Researcher: The target is endoribonuclease YbeY from the Patescibacteria group.

Target sequence: MLSFEVVSSLPSSLTSSDLDRLAEVVFKAVKMPKLSTVSLTFVSESRMQEINQAQRGKDRPTDVLSFATAEEMRLSTPTSSPTDLGDIFMCPVYARREAKRRGIDDREELLRLLVHGILHLQGYDHVTLEEESEMFGLQERLLERILKRTSRAASKNA

Starting minibinder: QNIVEVMITKRRARKMIPIMRRNGATEEERKILEKMIEILEKYADDPEVAEVLREAREVLRSQ

Backbone model:
């Protein structure tokens, strides 16, 4: 089971049901501990700029940054406590502005960035063209499943 | 200046401390919290960090 620990308020375009659905879809497709949690913090542009400067040396905001739990901080044995995979920081103002520029739905873009962040936490990368193609392909397939509704329930009634 | 380090470590400690109080701490959990204390001590001037440090030390002492 994958769960989010939301440190801040959700942006208006996301619901807790959206996060539950995303977590369910990703957990089934991506290898991770049986009880996993990800910390999710929505930040202002100025806060994201600070984080980006401190970690990557870039004095500007970005849409999402992820930070995996350091190896020395990971539990090696299963416990009743979930495994903390790491932190995702997201700037919804920046992300929504970029989504609008590209003609992408706000909710869809935020969900895409969450999937992207989790894949990074779990070791996916896009340094080479092949890595980028594999990660992008998985990301978009998962997003497509997340955005599907009760269409299977409807077809079952046919 | 490690704003990322303090934000993440403070959050993780705040999550672990209540669980360790309620359930008791495993040896591994104690070692992890001790490492978090080492990190957070660098930022003890921050009142929020100081409070987390106090709570972390208390739960380790009580176990």
């Amino acid at each position: 089971m994958l769960s989010f620990e939301v440190v801040s308020s959700l942006p208006s375009s996301l619901t807790s049901s959206d996060l539950d659905r995303l977590a369910e879809v990703v957990f089934k497709a991506v290898k991770m501990p049986k009880l996993s949690t990800v910390s999710l913090t929505f930040v202002s542009e100025s806060r994201m700029q600070e984080i980006n400067q401190a970690q990557r040396g870039k004095d500007r905001p970005t849409d999402v940054l992820s930070f995996a739990t350091a190896e020395e901080m990971r539990l090696s044995t299963p416990t009743s406590s979930p495994t903390d995979l790491g932190d995702i920081f997201m700037c919804p103002v920046y992300a929504r502005r970029e989504a609008k520029r590209r003609g992408i739905d706000d909710r869809e873009e935020l969900l895409r960035l969450l999937v992207h962040g989790i894949l990074h936490l779990q070791g996916y990368d896009h340094v080479t063209l092949e890595e980028e193609s594999e990660m992008f392909g998985l990301q978009e397939r998962l997003l497509e499943r997340i955005l599907k509704r009760t269409s299977r329930a409807a077809s079952k009634n046919a | 200046q490690n704003i990322v380090e303090v934000m993440i470590t403070k959050r993780r400690a705040r999550k672990m401390i209540p669980i360790m109080r309620r359930n008791g701490a495993t040896e591994e959990e104690r070692k992890i919290l001790e490492k978090m204390i080492e990190i957070l001590e660098k930022y003890a001037d921050d009142p929020e960090v100081a409070e987390v440090l106090r709570e972390a030390r208390e739960v380790l002492r009580s176990q």

Modeller: All structures and outcomes here are model predictions, plausible but never measured.

Researcher: The first round is I19Y/K35R. Binder I19 grazes target S81, and binder K35 rests against target M73. If the starting design acquires these changes, which way does binding move?

Modeller: Probably nowhere, by the prediction, so the starting design remains the current lead. Y19 only brushes target T79, S80 and S81, while R35 lies against M73 as the lysine did. Neither seems to add much.

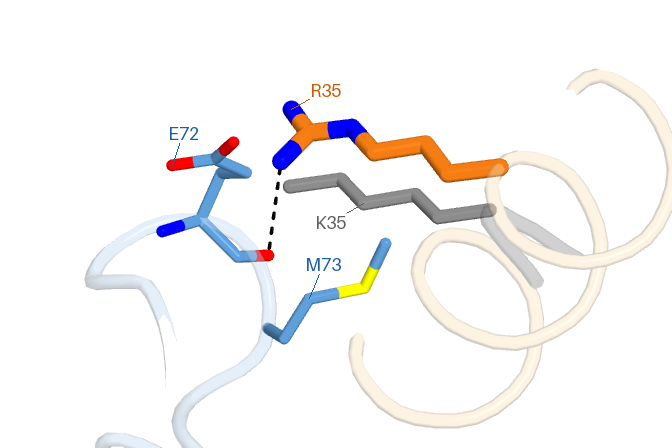
K35R beside target E72 and M73, with the old side chain gray, the new one orange and target residues blue. Each close-up shows one of several predicted models, with close polar atoms joined by dashes; only those that persist from model to model count as bonds in the text.

Researcher: In K15N/E28K, the old K15 forms a salt bridge with target E5, and E28 lies along target L75 and S76, hydrogen bonding to S76 and T77. Does the variant bind less or more avidly?

Modeller: More avidly, the model predicts, and it becomes the current lead. N15 hydrogen bonds to E5, binder M16 reaches L75, and K28 skims target E71, E72 and R74. A positive charge may suit those glutamates, though either change could be responsible.

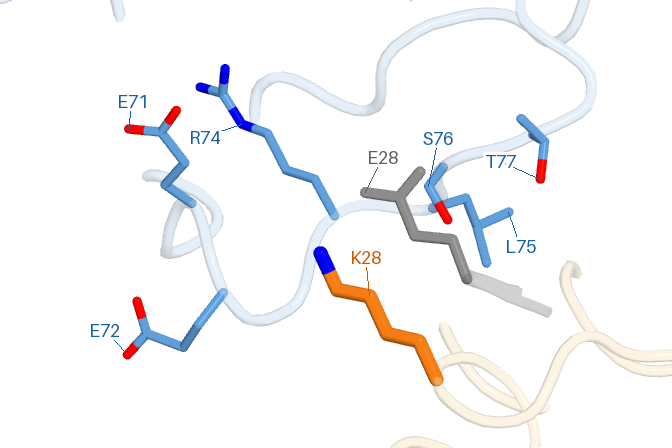
E28K with target E71, E72 and R74 to T77.

Researcher: Next is I3R/M7P/M36I. Binder I3 touches target E50, M7 nestles against R47, I51 and F89, and M36 grazes M73. Does this weaken the hold?

Modeller: Yes, the predicted hold is much weaker, with no reliable placement of the binder. Proline may disrupt the first helix while removing methionine's hydrophobic contacts, and R3 may repel target R47. The current lead stays.

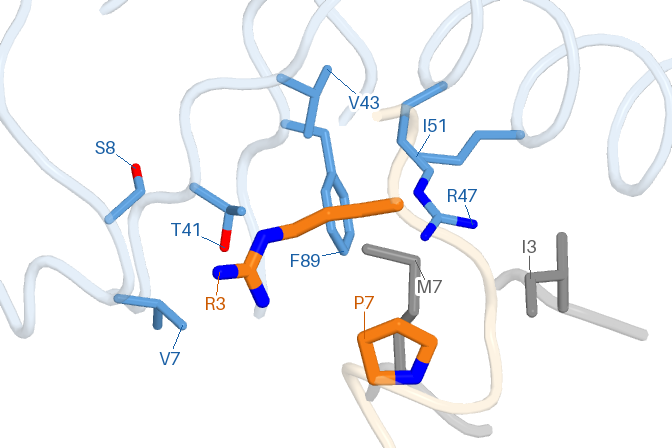
I3R/M7P laid onto the earlier pose, near target R47, I51 and F89.

Researcher: Consider R12K/K28R/K35R/M36L. R12 hydrogen bonds to target T69 and pairs with D87, K28 skims E71, E72 and R74, K35 has no lasting contact, and M36 grazes M73. Where would binding go?

Modeller: Upward, most likely, and all four changes carry forward. K12 keeps the T69 bond and pairs with target D84. R28 hydrogen bonds to the target backbone at E71 and R74, while R35 and L36 settle against M73. Together they may secure that loop through polar and hydrophobic contacts.

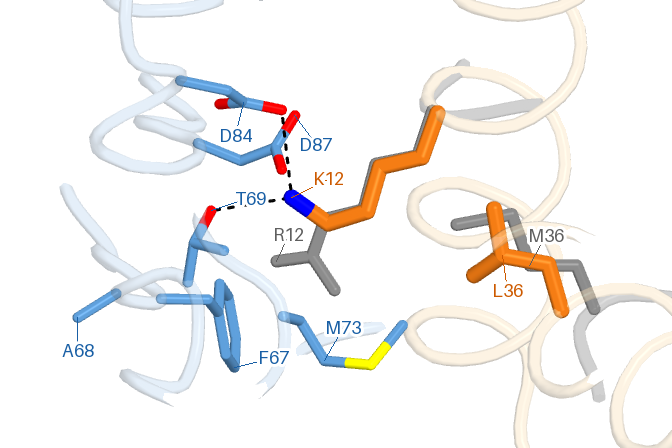
R12K/M36L with target T69, M73, D84 and D87.

Researcher: K12Q/I19N replaces the lysine bonded to target T69 and D84, and the isoleucine grazing S81. Is binding more or less avid than the current lead's?

Modeller: Less avid in the prediction, so it is dropped. Q12 touches target M73 instead, N19 brushes P78, and binder R28 loses its bonds to the target backbone. Removing a positive charge beside the target's aspartates is a plausible cause.

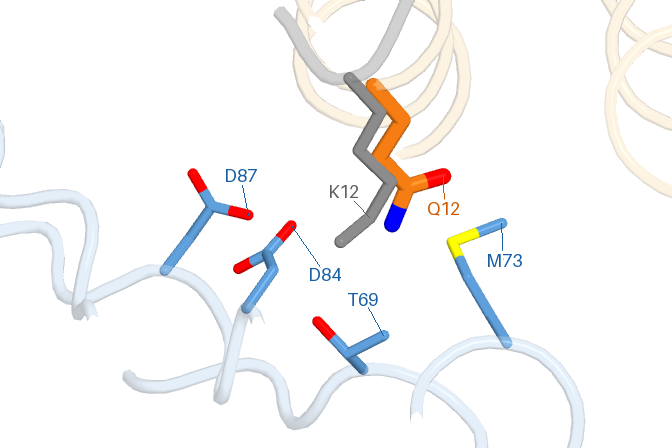
K12Q with target T69, M73, D84 and D87.

Researcher: In V4A/I19Y/E29A, the old V4 sits against target I51 and F67, I19 grazes S81, and E29 leans on L75. Does the grip loosen?

Modeller: No, it is predicted to tighten, making this the current lead. A4 touches target Q55 and F67. Y19 and binder M16 now lie against L75, which A29 only brushes. Covering that leucine with nonpolar groups may help, though I19Y came with no gain earlier, so its value may depend on the other changes.

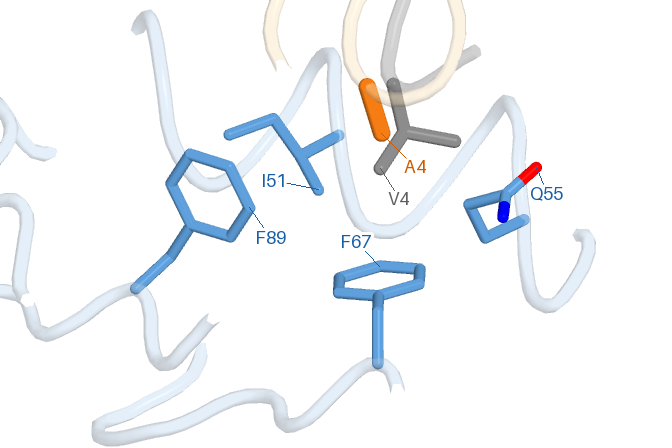
V4A with target I51, Q55, F67 and F89.

Researcher: Then comes Q1N/I3P/T9A/P18G. Q1 grazes target A54, I3 contacts R47, E50 and I51, and T9 and P18 have no regular partner. Which direction does binding take?

Modeller: It is expected to rise, and this becomes the current lead. N1 still grazes A54, P3 touches only E50, and A9 and G18 stay clear of the target. Binder A4 gains target F89 and leaves Q55. The contacts don't clearly explain the gain, though proline is generally tolerated in a helix's first turn.

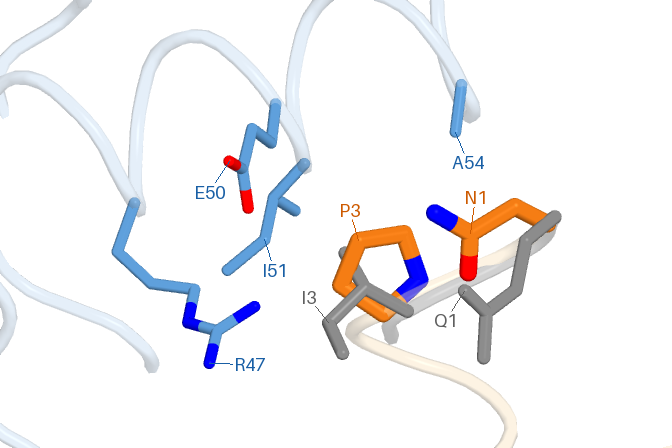
I3P/Q1N with target R47, E50, I51 and A54.

Researcher: What about P3E/A4L/N15T/I32W? P3 touches target E50, A4 fits against I51, F67 and F89, N15 bonds to E5, and I32 lies along M73, R74 and L75. Is the variant more avid or less?

Modeller: Far less, by the prediction, and it is discarded. No dependable complex emerges. Leucine and tryptophan could crowd snug sites, and E3 could repel target E50.

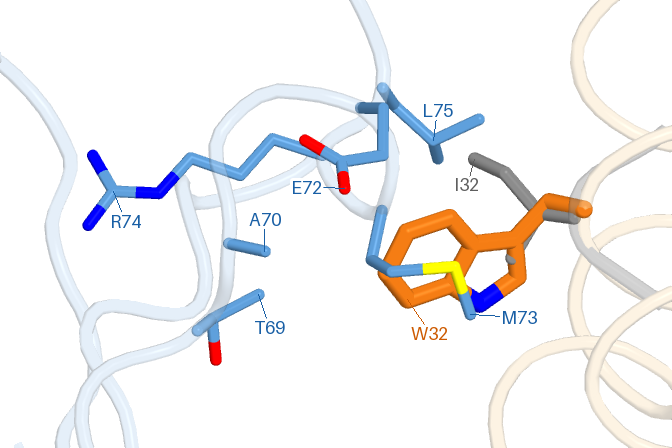
I32W laid onto the earlier pose, near target M73, R74 and L75.

Researcher: Take R11Y/R28Y/A29G. R11 forms salt bridges with target E5, D84 and D87 and a hydrogen bond with S39. R28 bonds to S76 and the E71 and R74 backbone, and A29 brushes L75. Does the hold suffer?

Modeller: Yes, severely in the model, which cannot place the binder with confidence. Tyrosine lacks arginine's charge, so it probably cannot satisfy the acidic cluster, and glycine may loosen the second helix. The current lead stands.

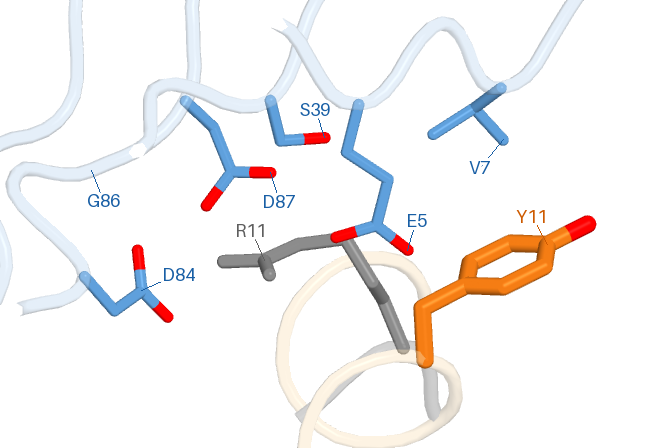
R11Y laid onto the earlier pose, near target E5, S39, D84 and D87.

Researcher: Suppose the current lead gains P3F/Y19W/I32W. P3 touches target E50, Y19 rests on L75 and S81, and I32 on M73 to L75. How does binding move?

Modeller: Sharply downward, the model suggests, so none is kept. The binder shifts, with F3 against target R47, I51 and F89, W19 against S76 to P78, and W32 against A70, E72 and M73. Binder R11 and N15 both lose target E5. The larger rings seem to find contacts at the expense of the polar ones.

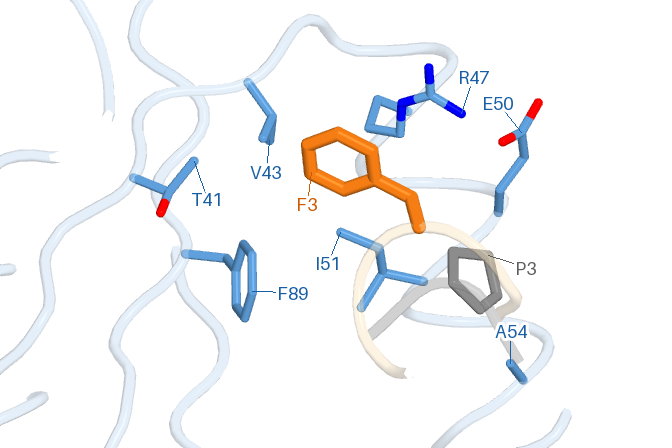
P3F with target R47, E50, I51 and F89.

Researcher: In A4I/K12R/R28E/L36N, the old A4 meets target I51, F67 and F89, K12 bonds to T69 and D84, R28 to E71, R74 and S76, and L36 covers M73. How does avidity compare?

Modeller: It is predicted to be far lower, and the variant is dropped. I4 adds target Q55, but R12 merely leans on T69, N36 hardly reaches M73, and binder R11 loses E5. E28 contacts L75 and S76 without the E71 and R74 bonds, probably because glutamate cannot donate hydrogen bonds to backbone carbonyls.

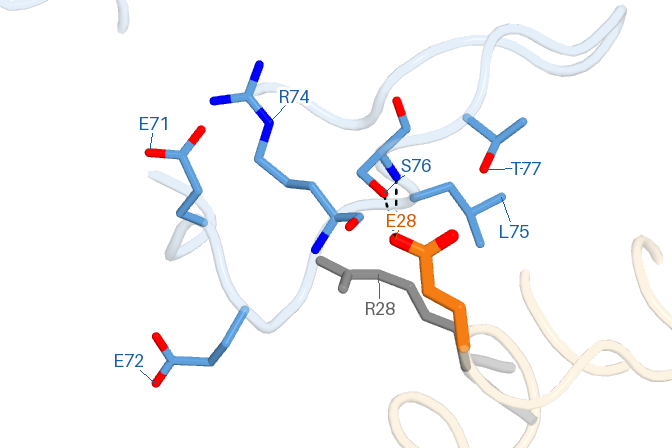
R28E with target E71, E72 and R74 to T77.

Researcher: Next is I8Y/R11H/Y19A/I32V. I8 sits against target F67, D87 and F89, R11 in the acidic cluster, Y19 on L75 and S81, and I32 on M73 to L75. Is the hold reduced?

Modeller: Yes, greatly, in a prediction that yields no trustworthy arrangement. Histidine is shorter than arginine and mostly neutral, Y8 may be too bulky, and A19 and V32 offer less hydrophobic surface. Any could contribute, and none is kept.

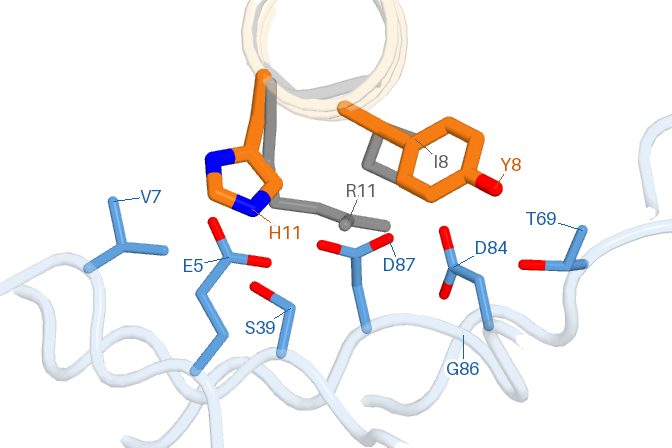
R11H/I8Y laid onto the earlier pose, near target E5, S39, D84 and D87.

Researcher: R11A/A29G replaces the arginine bridging target E5, D84 and D87, and the alanine brushing L75. Which way would binding go?

Modeller: Steeply down, most likely, with the binder's position left uncertain, so the current lead stays. Since A29 contributes little contact, the missing arginine is the likelier cause, although glycine's effect on the helix cannot be excluded.

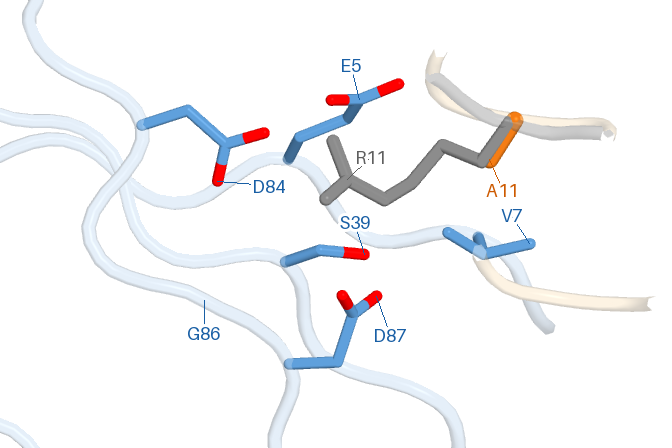
R11A laid onto the earlier pose, near target E5, S39, D84 and D87.

Researcher: With A4F/R11E/A29K, the changes fall where the binder meets target I51, F67 and F89, the acidic cluster, and the edge of L75. More avid or less?

Modeller: Much less, the model predicts, and it finds no convincing complex. E11 would put a negative charge among the target's carboxylates, and F4 may not fit where alanine did. This variant is discarded too.

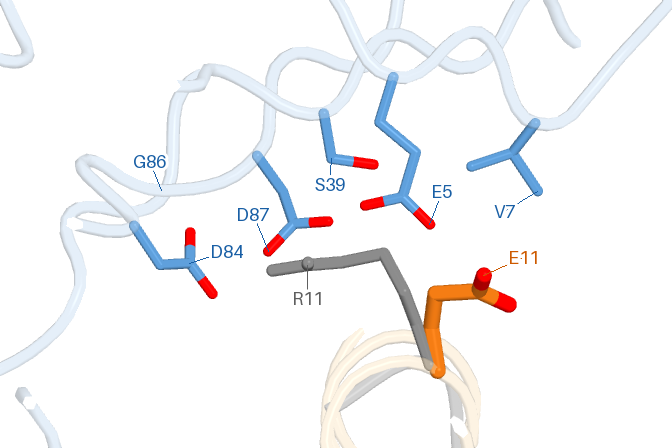
R11E laid onto the earlier pose, near target E5, S39, D84 and D87.

Researcher: In M20I/R28K/R35K, the old M20 has no stable target contact, R28 bonds to target E71, R74 and S76, and R35 rests on M73. Does the grip weaken?

Modeller: No, the predicted grip is about the same, and the current lead is retained. I20 stays off the target, K28 keeps the R74 backbone bond, and K35 still rests on M73. Lysine seems an adequate substitute at both sites, being similarly long and positive.

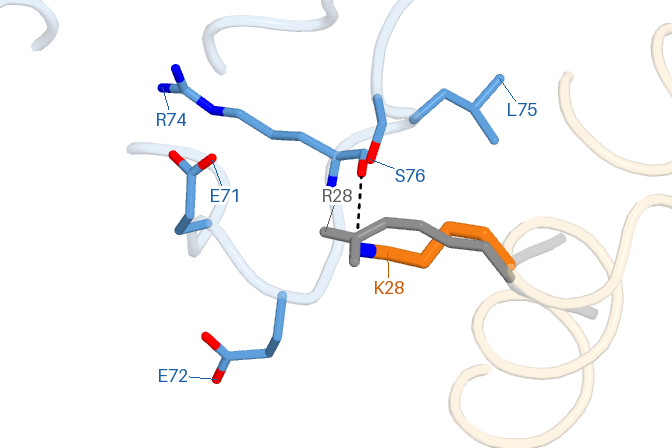
R28K with target E71, E72 and R74 to S76.

Researcher: Now P3I/N15T/R28K/E34R. P3 touches target E50, N15 bonds to E5, R28 to E71, R74 and S76, and E34 has no steady partner. Where does binding head?

Modeller: Downward in the model, so it is not adopted. I3 spreads over target R47, E50 and I51, but binder A4 loses I51 and F89, and T15 barely reaches E5. K28 bonds to the E72 backbone and touches L75, while R34 stays free. As R28K was tolerated before, the losses along the first helix look more relevant.

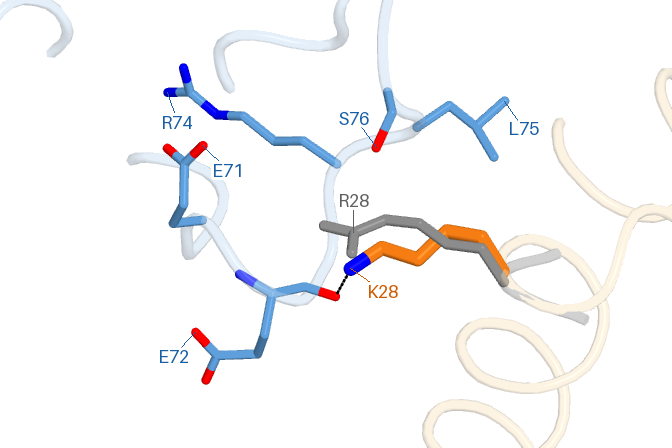
R28K with target E71, E72 and R74 to S76.

Researcher: A4G/Y19Q changes the alanine against target I51, F67 and F89 and the tyrosine on L75 and S81. Does it bind more or less avidly?

Modeller: Less avidly, as computed, and the current lead stays. G4 only skims I51 and F89, while Q19 keeps L75 but not S81. Alanine's methyl group probably fills space that glycine leaves empty, though losing the tyrosine ring may matter too.

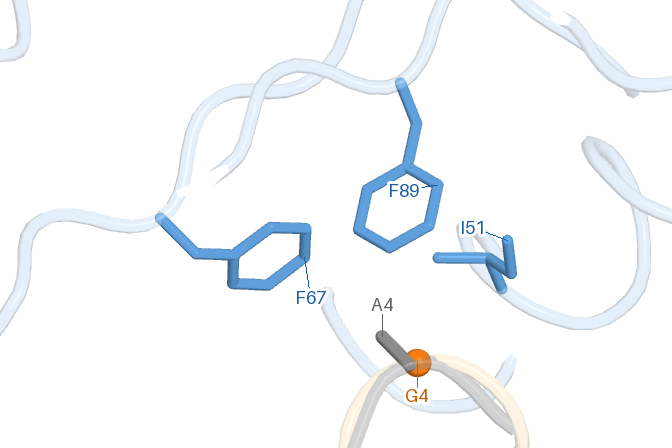
A4G with target I51, F67 and F89.

Researcher: In I32V/L36H, the old I32 lies along target M73, R74 and L75, and L36 against M73. Is the hold diminished?

Modeller: Yes, the predicted loss is large, and neither change is kept. V32 touches M73 and S76, and H36 only grazes M73. Binder M16 and Y19 leave L75, and K12 loses target D84. Smaller or more polar side chains seem to support this loop poorly.

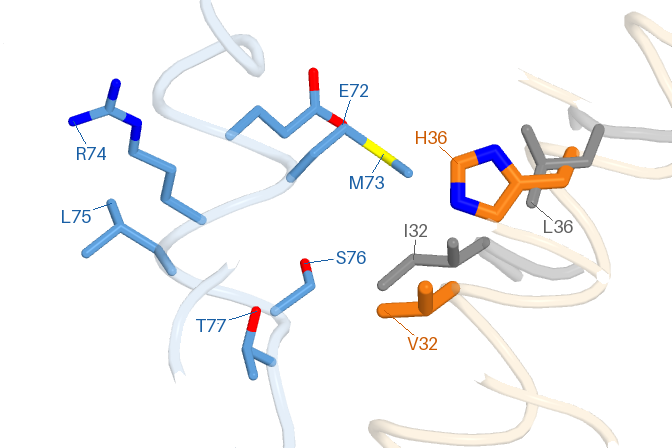
I32V/L36H with target E72 to T77.

Researcher: Consider N15Y/Y19K/R28L. N15 bonds to target E5, Y19 rests on L75 and S81, and R28 bonds to E71, R74 and S76. Which way does binding move?

Modeller: Far downward, by the prediction, with no credible placement, so it is dropped. Leucine's side chain cannot hydrogen bond to the loop, Y15 may be too large beside E5, and K19 brings charge next to L75. Their shares cannot be separated.

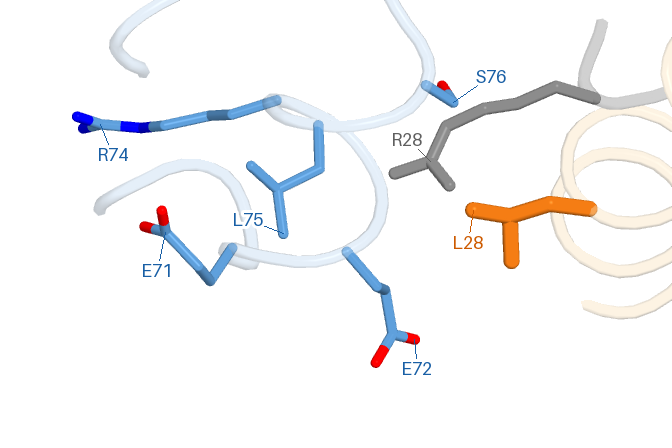
R28L laid onto the earlier pose, near target E71, E72 and R74 to S76.

Researcher: Which design is best overall?

Modeller: The one from round seven, which combines the changes of rounds two, four, six and seven. It is predicted to bind far better than the start, with a confidently modelled interface.

Its sequence: NNPAEVMIAKRKARNMIGYMRRNGATERARKILERLIEILEKYADDPEVAEVLREAREVLRSQ

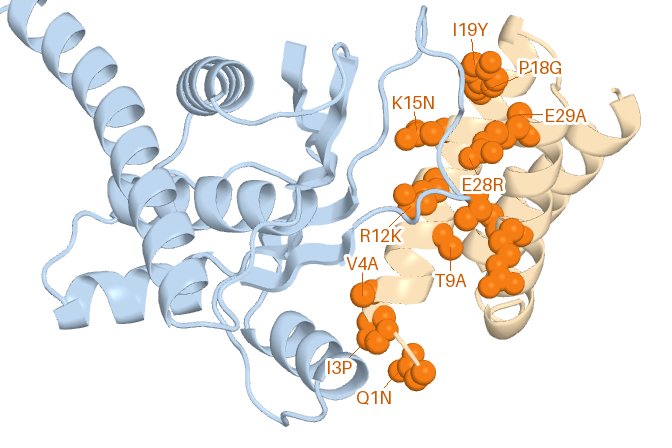
The final complex, with the target pale blue, the binder pale orange and side chains that differ from the start as orange spheres.

Researcher: What does this target want from a binder?

Modeller: On the binder's first helix, the predictions favor R11 reaching target E5, D84 and D87, supported by K12 at T69 and D84 and by N15 at E5. They favor a small A4 with hydrophobic M7 and I8 over the patch formed by target I51, F67 and F89.

Along the target's loop from E71 to S76, they favor arginine or lysine at binder position 28 to bond with the backbone. M16, Y19, I32 and L36 cover target M73 and L75, with arginine or lysine at binder position 35 alongside.

They disfavor replacing R11, proline at binder position 7, glycine or bulky residues at 4, tryptophan or valine at 32, and polar residues at 36. Those changes all came in combinations, so each individual preference remains an inference.